# Fitting a helical minibinder to MPT53

MPT53 is a soluble secreted antigen from Actinomycetes. The site considered here consisted largely of loops and the helices beside them, and it presented a mixture of aromatic, basic and acidic side chains.

Target sequence: MLLAVLLIAGCGSRTPAEGTQLDFTAQTLDGRPFSGASLAGRPAVLWFWAPWCPTCQKEAPLVAQVAAANPAVTFVGVGARDQPDALQEFAAKYGVEGFTELADTDAAVWARFGVTRQPAYAFISPGGEVEVVKGSLSEAELSARVQALKNS

Starting sequence of the 72-residue minibinder: SIIIILTAIQRELQERIQRTKDFYKDLKEYSKENPDNEEFQKGFPRRARDTLRKIFILQIQLNIVNILLALA

Every structure and outcome described here was predicted by computation, and none was measured.

In the starting model, the binder's first helix ran across the site. Its Arg16 paired with target Asp106, its Asp26 with target Arg81 and its Glu29 with target Arg117, while its Tyr30 lay against target Trp52. From the second helix, binder Phe40 and Arg47 also met that tryptophan. Binder Arg46 and Arg47 formed salt bridges with target Asp82, and binder Lys54 reached target Asp106.

Each design was made from the best sequence so far, called the parent sequence, and was compared with it. All edits refer to binder positions.

## Interface charges and the tryptophan contact

The first design carried D26R and ranked far lower than the parent sequence. Binder Asp26 had formed a salt bridge with target Arg81, and with arginine in its place the binder could not be positioned reliably. The likely cause was repulsion, since the edit replaced a complementary charge with a positive one near target Arg81 and Arg117. The starting sequence remained the parent.

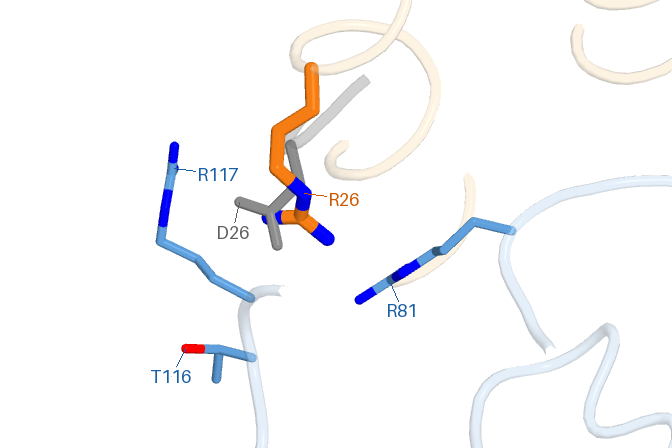
The D26R edit is shown with the old side chain in gray, the new one in orange, and target Arg81, Thr116 and Arg117 in blue. In every panel, a dashed line is a polar contact in that particular model; the description keeps to bonds found in a majority of the models.

The next design combined E33K with R46K and ranked about level with the parent sequence. Binder position 33 had no lasting contact with the target as either glutamate or lysine. At position 46, lysine kept the positive charge but lost the salt bridge to target Asp82. Either that bridge mattered little or the two edits offset each other, and this design could not distinguish the possibilities. The pair was not carried forward.

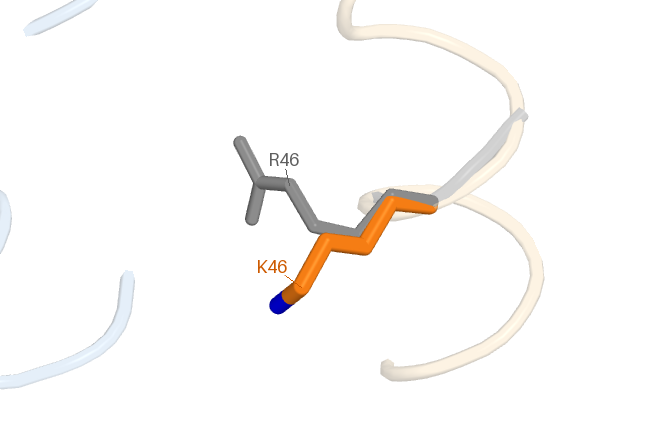
The R46K edit is shown with the old binder laid onto the new pose and no target residue near enough to draw.

F40Y left the predicted stability of the complex essentially unchanged. Binder Phe40 had rested against target Trp52, and tyrosine did the same, while binder Asp26 gained a contact with target Arg117. Tyrosine preserved the aromatic ring, and its added hydroxyl apparently brought no net benefit in this setting. Phenylalanine was retained.

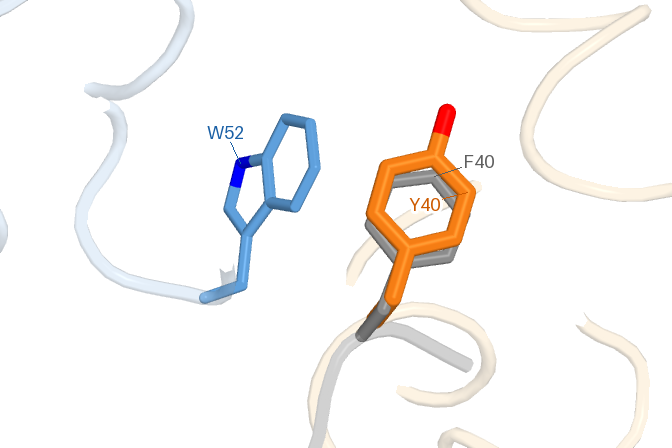
The F40Y edit is shown beside target Trp52.

Made together, D26E and T51Y were predicted to stabilize the complex. The binder shifted on the target, and where its Asp26 had paired with target Arg81, the longer Glu26 paired with target Arg117 and lay against Thr116. Binder Thr51 had made no persistent contact, and Tyr51 only grazed target Arg81. In the new pose, binder Phe23 gained packing against target Ala107, Trp110 and Thr116. Better burial of this ring may have supplied the gain, but neither edit could be credited alone. Both entered the parent sequence.

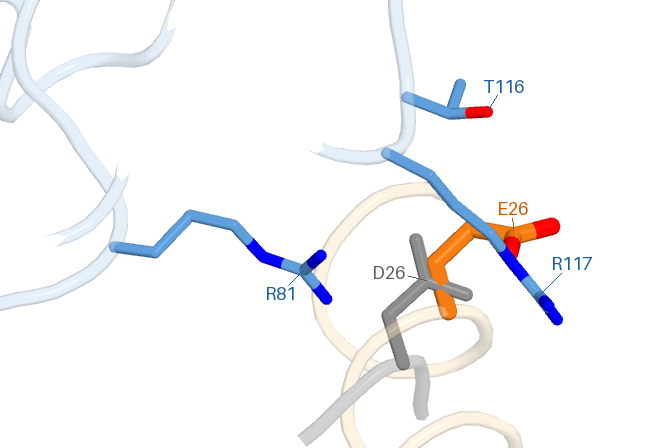
The D26E edit is shown with target Arg81, Thr116 and Arg117.

## Along the two contacting helices

With F40W, the design ranked far below its new parent. The contact between binder Phe40 and target Trp52 gave way to a model with no dependable binding arrangement. Tryptophan's fused rings were probably too bulky for the space that a single ring had occupied, although no trustworthy pose was available to confirm a clash. The edit was discarded.

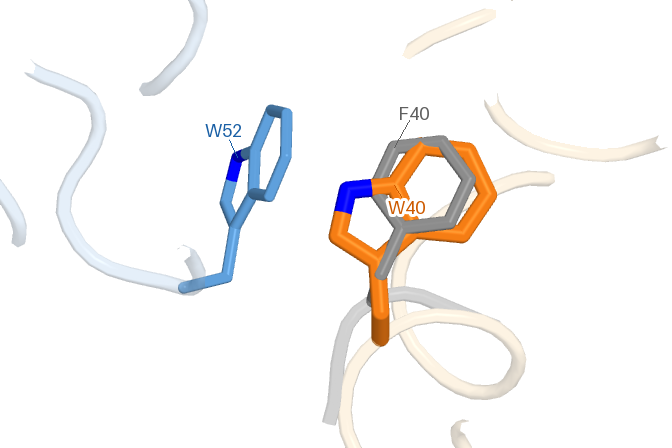
The F40W variant is laid onto the earlier design's pose, next to target Trp52.

P45E raised the ranking. Neither proline nor glutamate at this position in the binder's second helix made steady contact with the target, so the contacts did not explain the result. One plausible explanation lay within the binder itself: proline lacks the backbone amide hydrogen used in helical hydrogen bonding, and glutamate may have allowed a more regular helix just ahead of Arg46 and Arg47. Glu45 became part of the parent sequence.

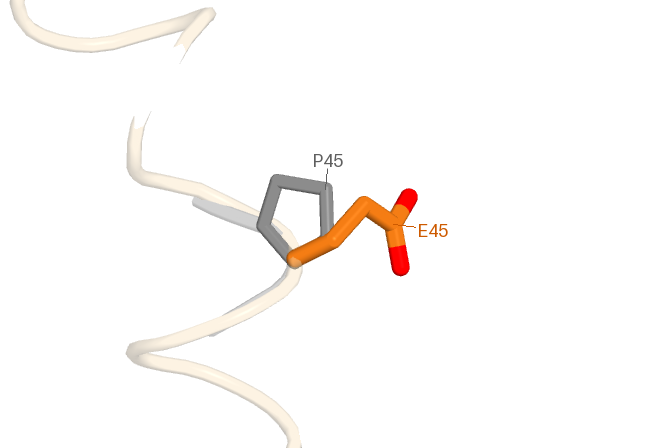
The P45E edit is shown with no target residue close enough to draw.

Back on the first helix, E26F was predicted to destabilize the complex. Binder Glu26 had both touched target Arg117 and formed a salt bridge with it. Phenylalanine lay against target Trp52, Arg81 and Arg117 but offered no negative charge. Elsewhere, binder Arg19 lost its packing against target Ala107, and binder Phe23 lost target Ala107 and Trp110. The new ring's contacts apparently did not repay the loss of the charge pair and the neighboring packing, and Glu26 stayed.

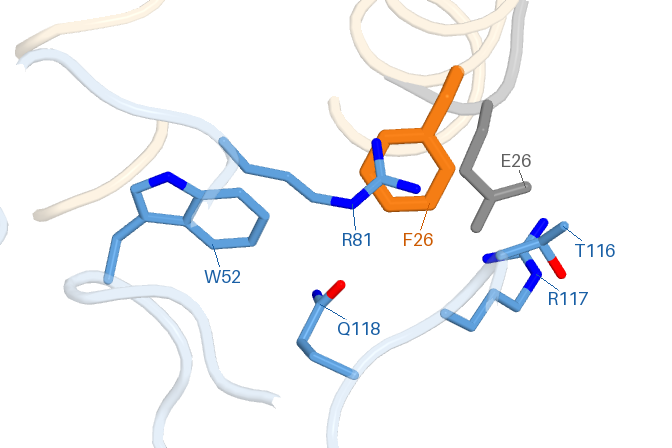
The E26F edit is shown among target Trp52, Arg81, Thr116, Arg117 and Gln118.

## Around the target's Arg81 and Asp82

R46P sent the design far down the ranking. Binder Arg46 had paired with target Asp82 and leaned against Gln83, whereas the proline variant had no reliable placement on the target. Loss of the salt bridge seemed an insufficient explanation, because the earlier design containing Lys46 had lost it without an overall penalty. More probably, proline distorted the second helix where it faced the target. The parent sequence was unchanged.

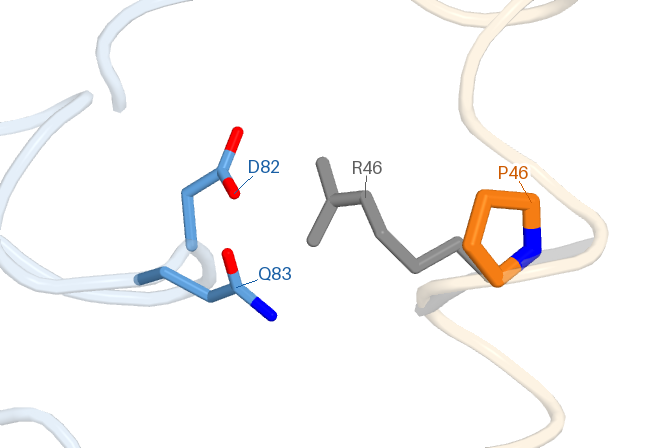
The R46P variant is laid onto the earlier design's pose, with target Asp82 and Gln83.

The design carrying L27D ranked higher than the parent sequence. Binder Leu27 had only brushed target Arg81, but aspartate formed a salt bridge with it. Binder Lys54 also gained a hydrogen bond to the backbone of target Thr105, while binder Phe23 lost its contact with target Thr116. The improvement plausibly came from giving Arg81 an acidic partner, a role that binder position 26 had given up when it turned toward target Arg117. Asp27 was carried forward.

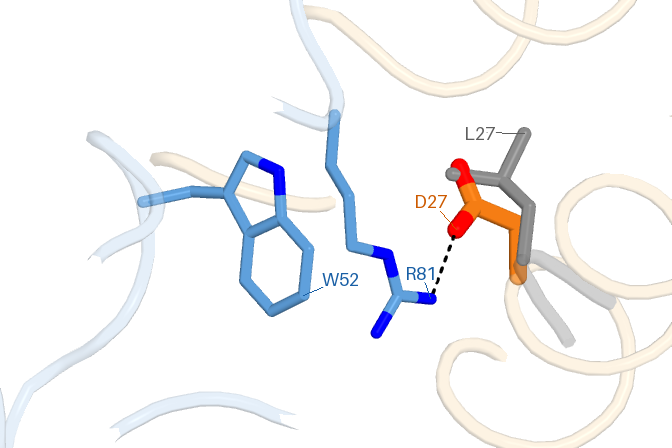
The L27D edit is shown with target Trp52 and Arg81.

R46L made no appreciable difference to the ranking. Leucine gave up the arginine's salt bridge with target Asp82 and its packing against Gln83, and it found no steady contact of its own. Binder Asp50, however, gained a hydrogen bond to target Gln83, which may have compensated in part. Because leucine suits a helix well, the contrast with proline suggested that backbone shape mattered more here than charge. The parent sequence kept Arg46.

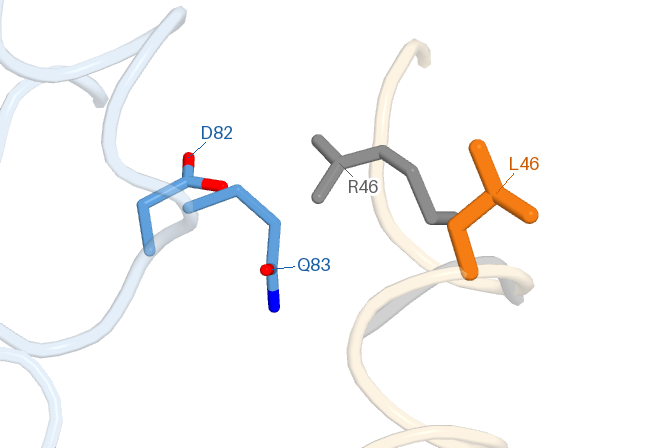
The R46L edit is shown with target Asp82 and Gln83.

One position further along, R47V was predicted to destabilize the complex severely. Binder Arg47 had lain against target Trp52 and Asp82 while forming a salt bridge with the latter, and with valine no credible pose emerged. A short, branched side chain could supply neither the reach nor the charge of arginine, and it may also have weakened the helix. The adjacent arginines thus appeared to differ greatly in importance despite sharing an acidic partner. Arg47 was retained.

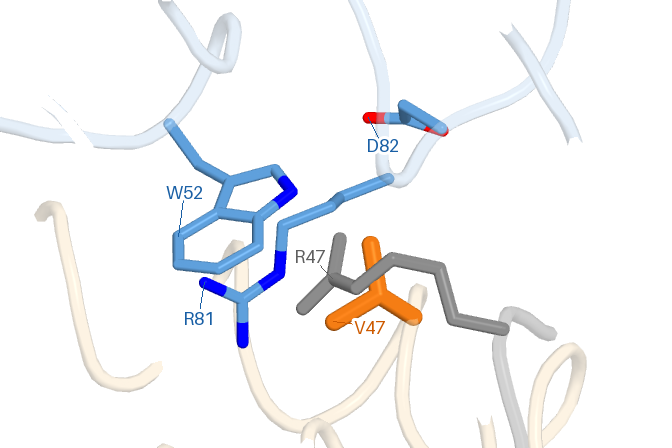
The R47V edit is shown with target Trp52, Arg81 and Asp82.

## Near the target's Trp52

F40Y was made again, now in the parent sequence containing Glu26, Asp27, Glu45 and Tyr51, and this time it ranked lower. Tyrosine still met target Trp52, but binder Tyr30 lost its packing against that residue, and binder Asn37, in the loop between the helices, lost its hydrogen bond to the tryptophan's backbone. The hydroxyl tolerated in the starting design seemed to disturb its neighbors in this one, a sign that an edit's effect could depend on the surrounding sequence. It was not kept.

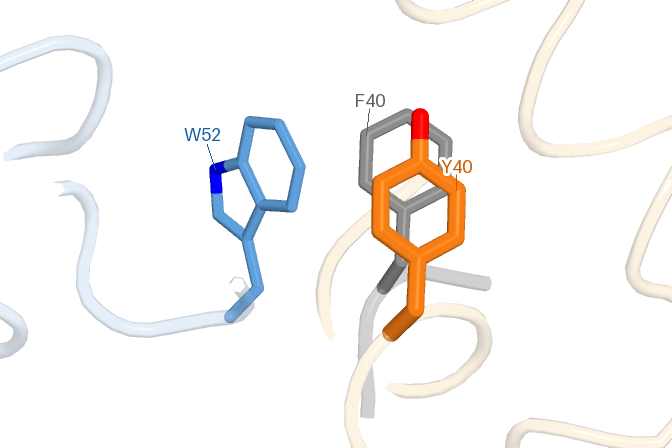
The F40Y edit in this parent sequence is shown beside target Trp52.

Repeating F40W in the same parent produced a large fall in rank. Here the new tryptophan did contact target Trp52, as phenylalanine had, but the binder moved. Its Tyr30 and Asn37 lost their contacts with target Trp52, and its Glu39 lost a hydrogen bond to target Gln57. The larger ring apparently could be accommodated only at the expense of the surrounding interface, and Phe40 remained.

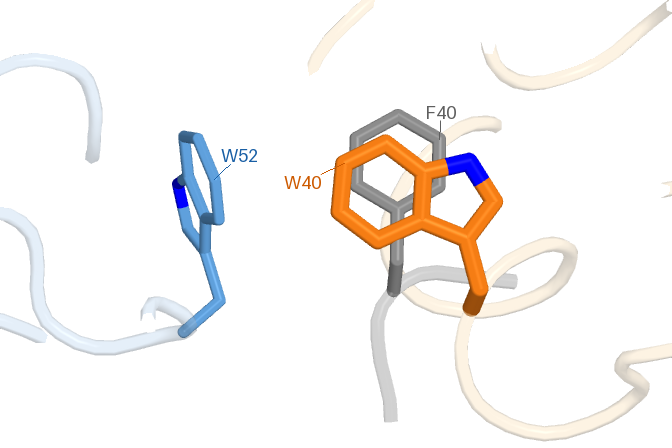
The F40W edit is shown with target Trp52 and the old binder laid onto the new pose.

On its own, E33K was predicted to stabilize the complex. As before, neither side chain at binder position 33 held a steady contact with the target, leaving the gain without a direct structural explanation. The charge reversal might have altered longer-range electrostatics or favored the end of the first helix. Its earlier pairing with R46K had been neutral, but the parent had changed since then, so the difference could not be assigned to Lys46. Lys33 joined the parent sequence.

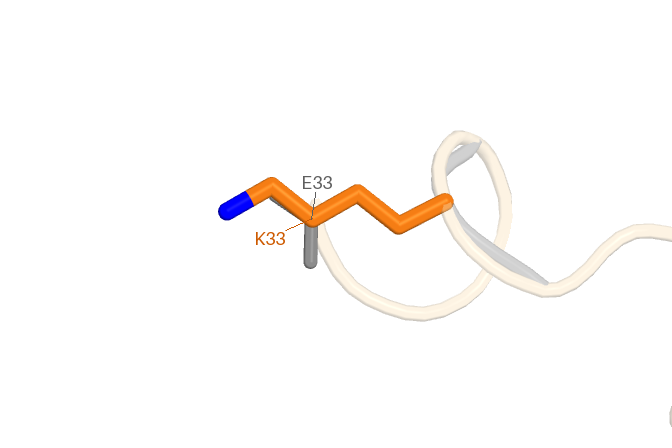
The E33K edit is shown with the old binder laid onto the new pose and no target residue within drawing range.

F40M lowered the ranking. Unlike phenylalanine, methionine did not stay in contact with target Trp52, and the pose shifted. Binder Asn37 and Glu39 lost their hydrogen bonds to target Trp52 and Gln57, respectively, and binder Arg46 came away from target Gln83. New contacts from binder Asp27 to target Trp52 and from binder Asp50 to target Gln83 evidently did not compensate. Hydrophobic character alone seemed insufficient where a flat, rigid ring had been, and the edit was dropped.

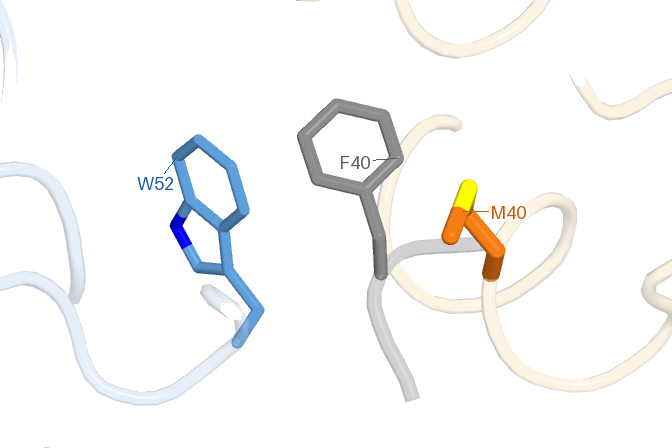
The F40M edit is shown beside target Trp52.

## Beside the target's Gln83

The R46T design ranked about the same as the parent sequence. Threonine preserved the packing against target Gln83 but not the salt bridge with Asp82, and binder Glu39 lost its hydrogen bond to target Gln57. The result again suggested that the charge at binder position 46 was dispensable, perhaps because neighboring Arg47 already paired with the same target aspartate. The edit was not adopted.

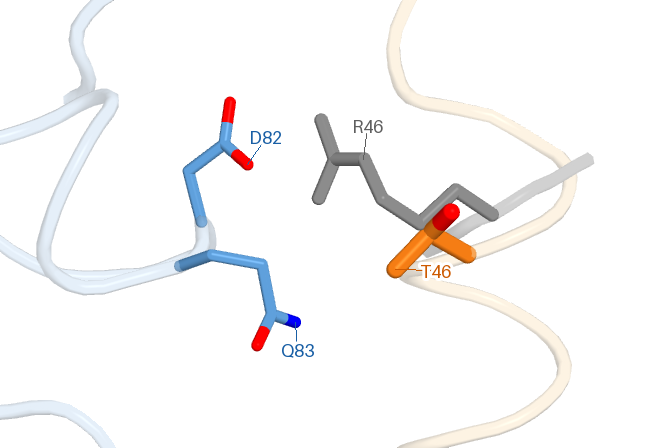
The R46T edit is shown with target Asp82 and Gln83.

## The interface as a whole

The best design contained D26E, L27D, E33K, P45E and T51Y. It ranked far higher than the starting design, and its interface was predicted with confidence.

Final sequence: SIIIILTAIQRELQERIQRTKDFYKEDKEYSKKNPDNEEFQKGFERRARDYLRKIFILQIQLNIVNILLALA

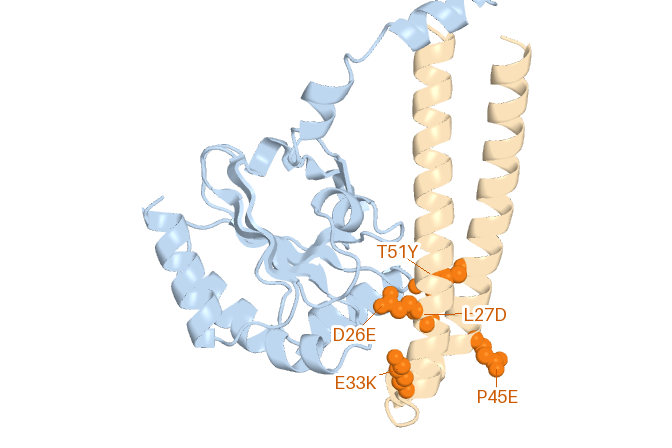
The whole final complex is shown with the target in pale blue, the binder in pale orange, and side chains that differ from the start as orange spheres.

Opposite the target's arginines, the predictions favored acidic side chains at binder positions 26 and 27. Both paired with target Arg81 in the final model, although Glu26 had reached target Arg117 in earlier ones. Phenylalanine at position 26 was unfavorable, and arginine was strongly so.

Around target Trp52, the predictions favored phenylalanine at binder position 40, accompanied by binder Tyr30, Asn37 and Glu39. Tyrosine at position 40 was at best neutral, methionine ranked lower, and tryptophan ranked far lower in both backgrounds. Binder position 47 appeared to need a long, positive side chain that could span target Trp52 and Asp82, although valine was the only alternative tried.

Further along the site, binder Phe23 lay against target Arg81, Ala107 and Trp110. Binder Arg16 and Lys54 paired with target Asp106, and binder Arg19 hydrogen-bonded to the nearby target backbone. These positions were never edited, so the case for an aromatic ring and basic side chains there rested on modelled contacts alone.

Finally, the predictions favored keeping proline out of binder positions 45 and 46, the latter of which otherwise accepted quite different side chains. They also favored Glu45 and Lys33, neither of which held a steady contact with the target. Overall, the preferred binder for this site had uninterrupted helices, acids facing the target's arginines, bases facing its aspartates, and a phenyl ring without extra bulk against its Trp52.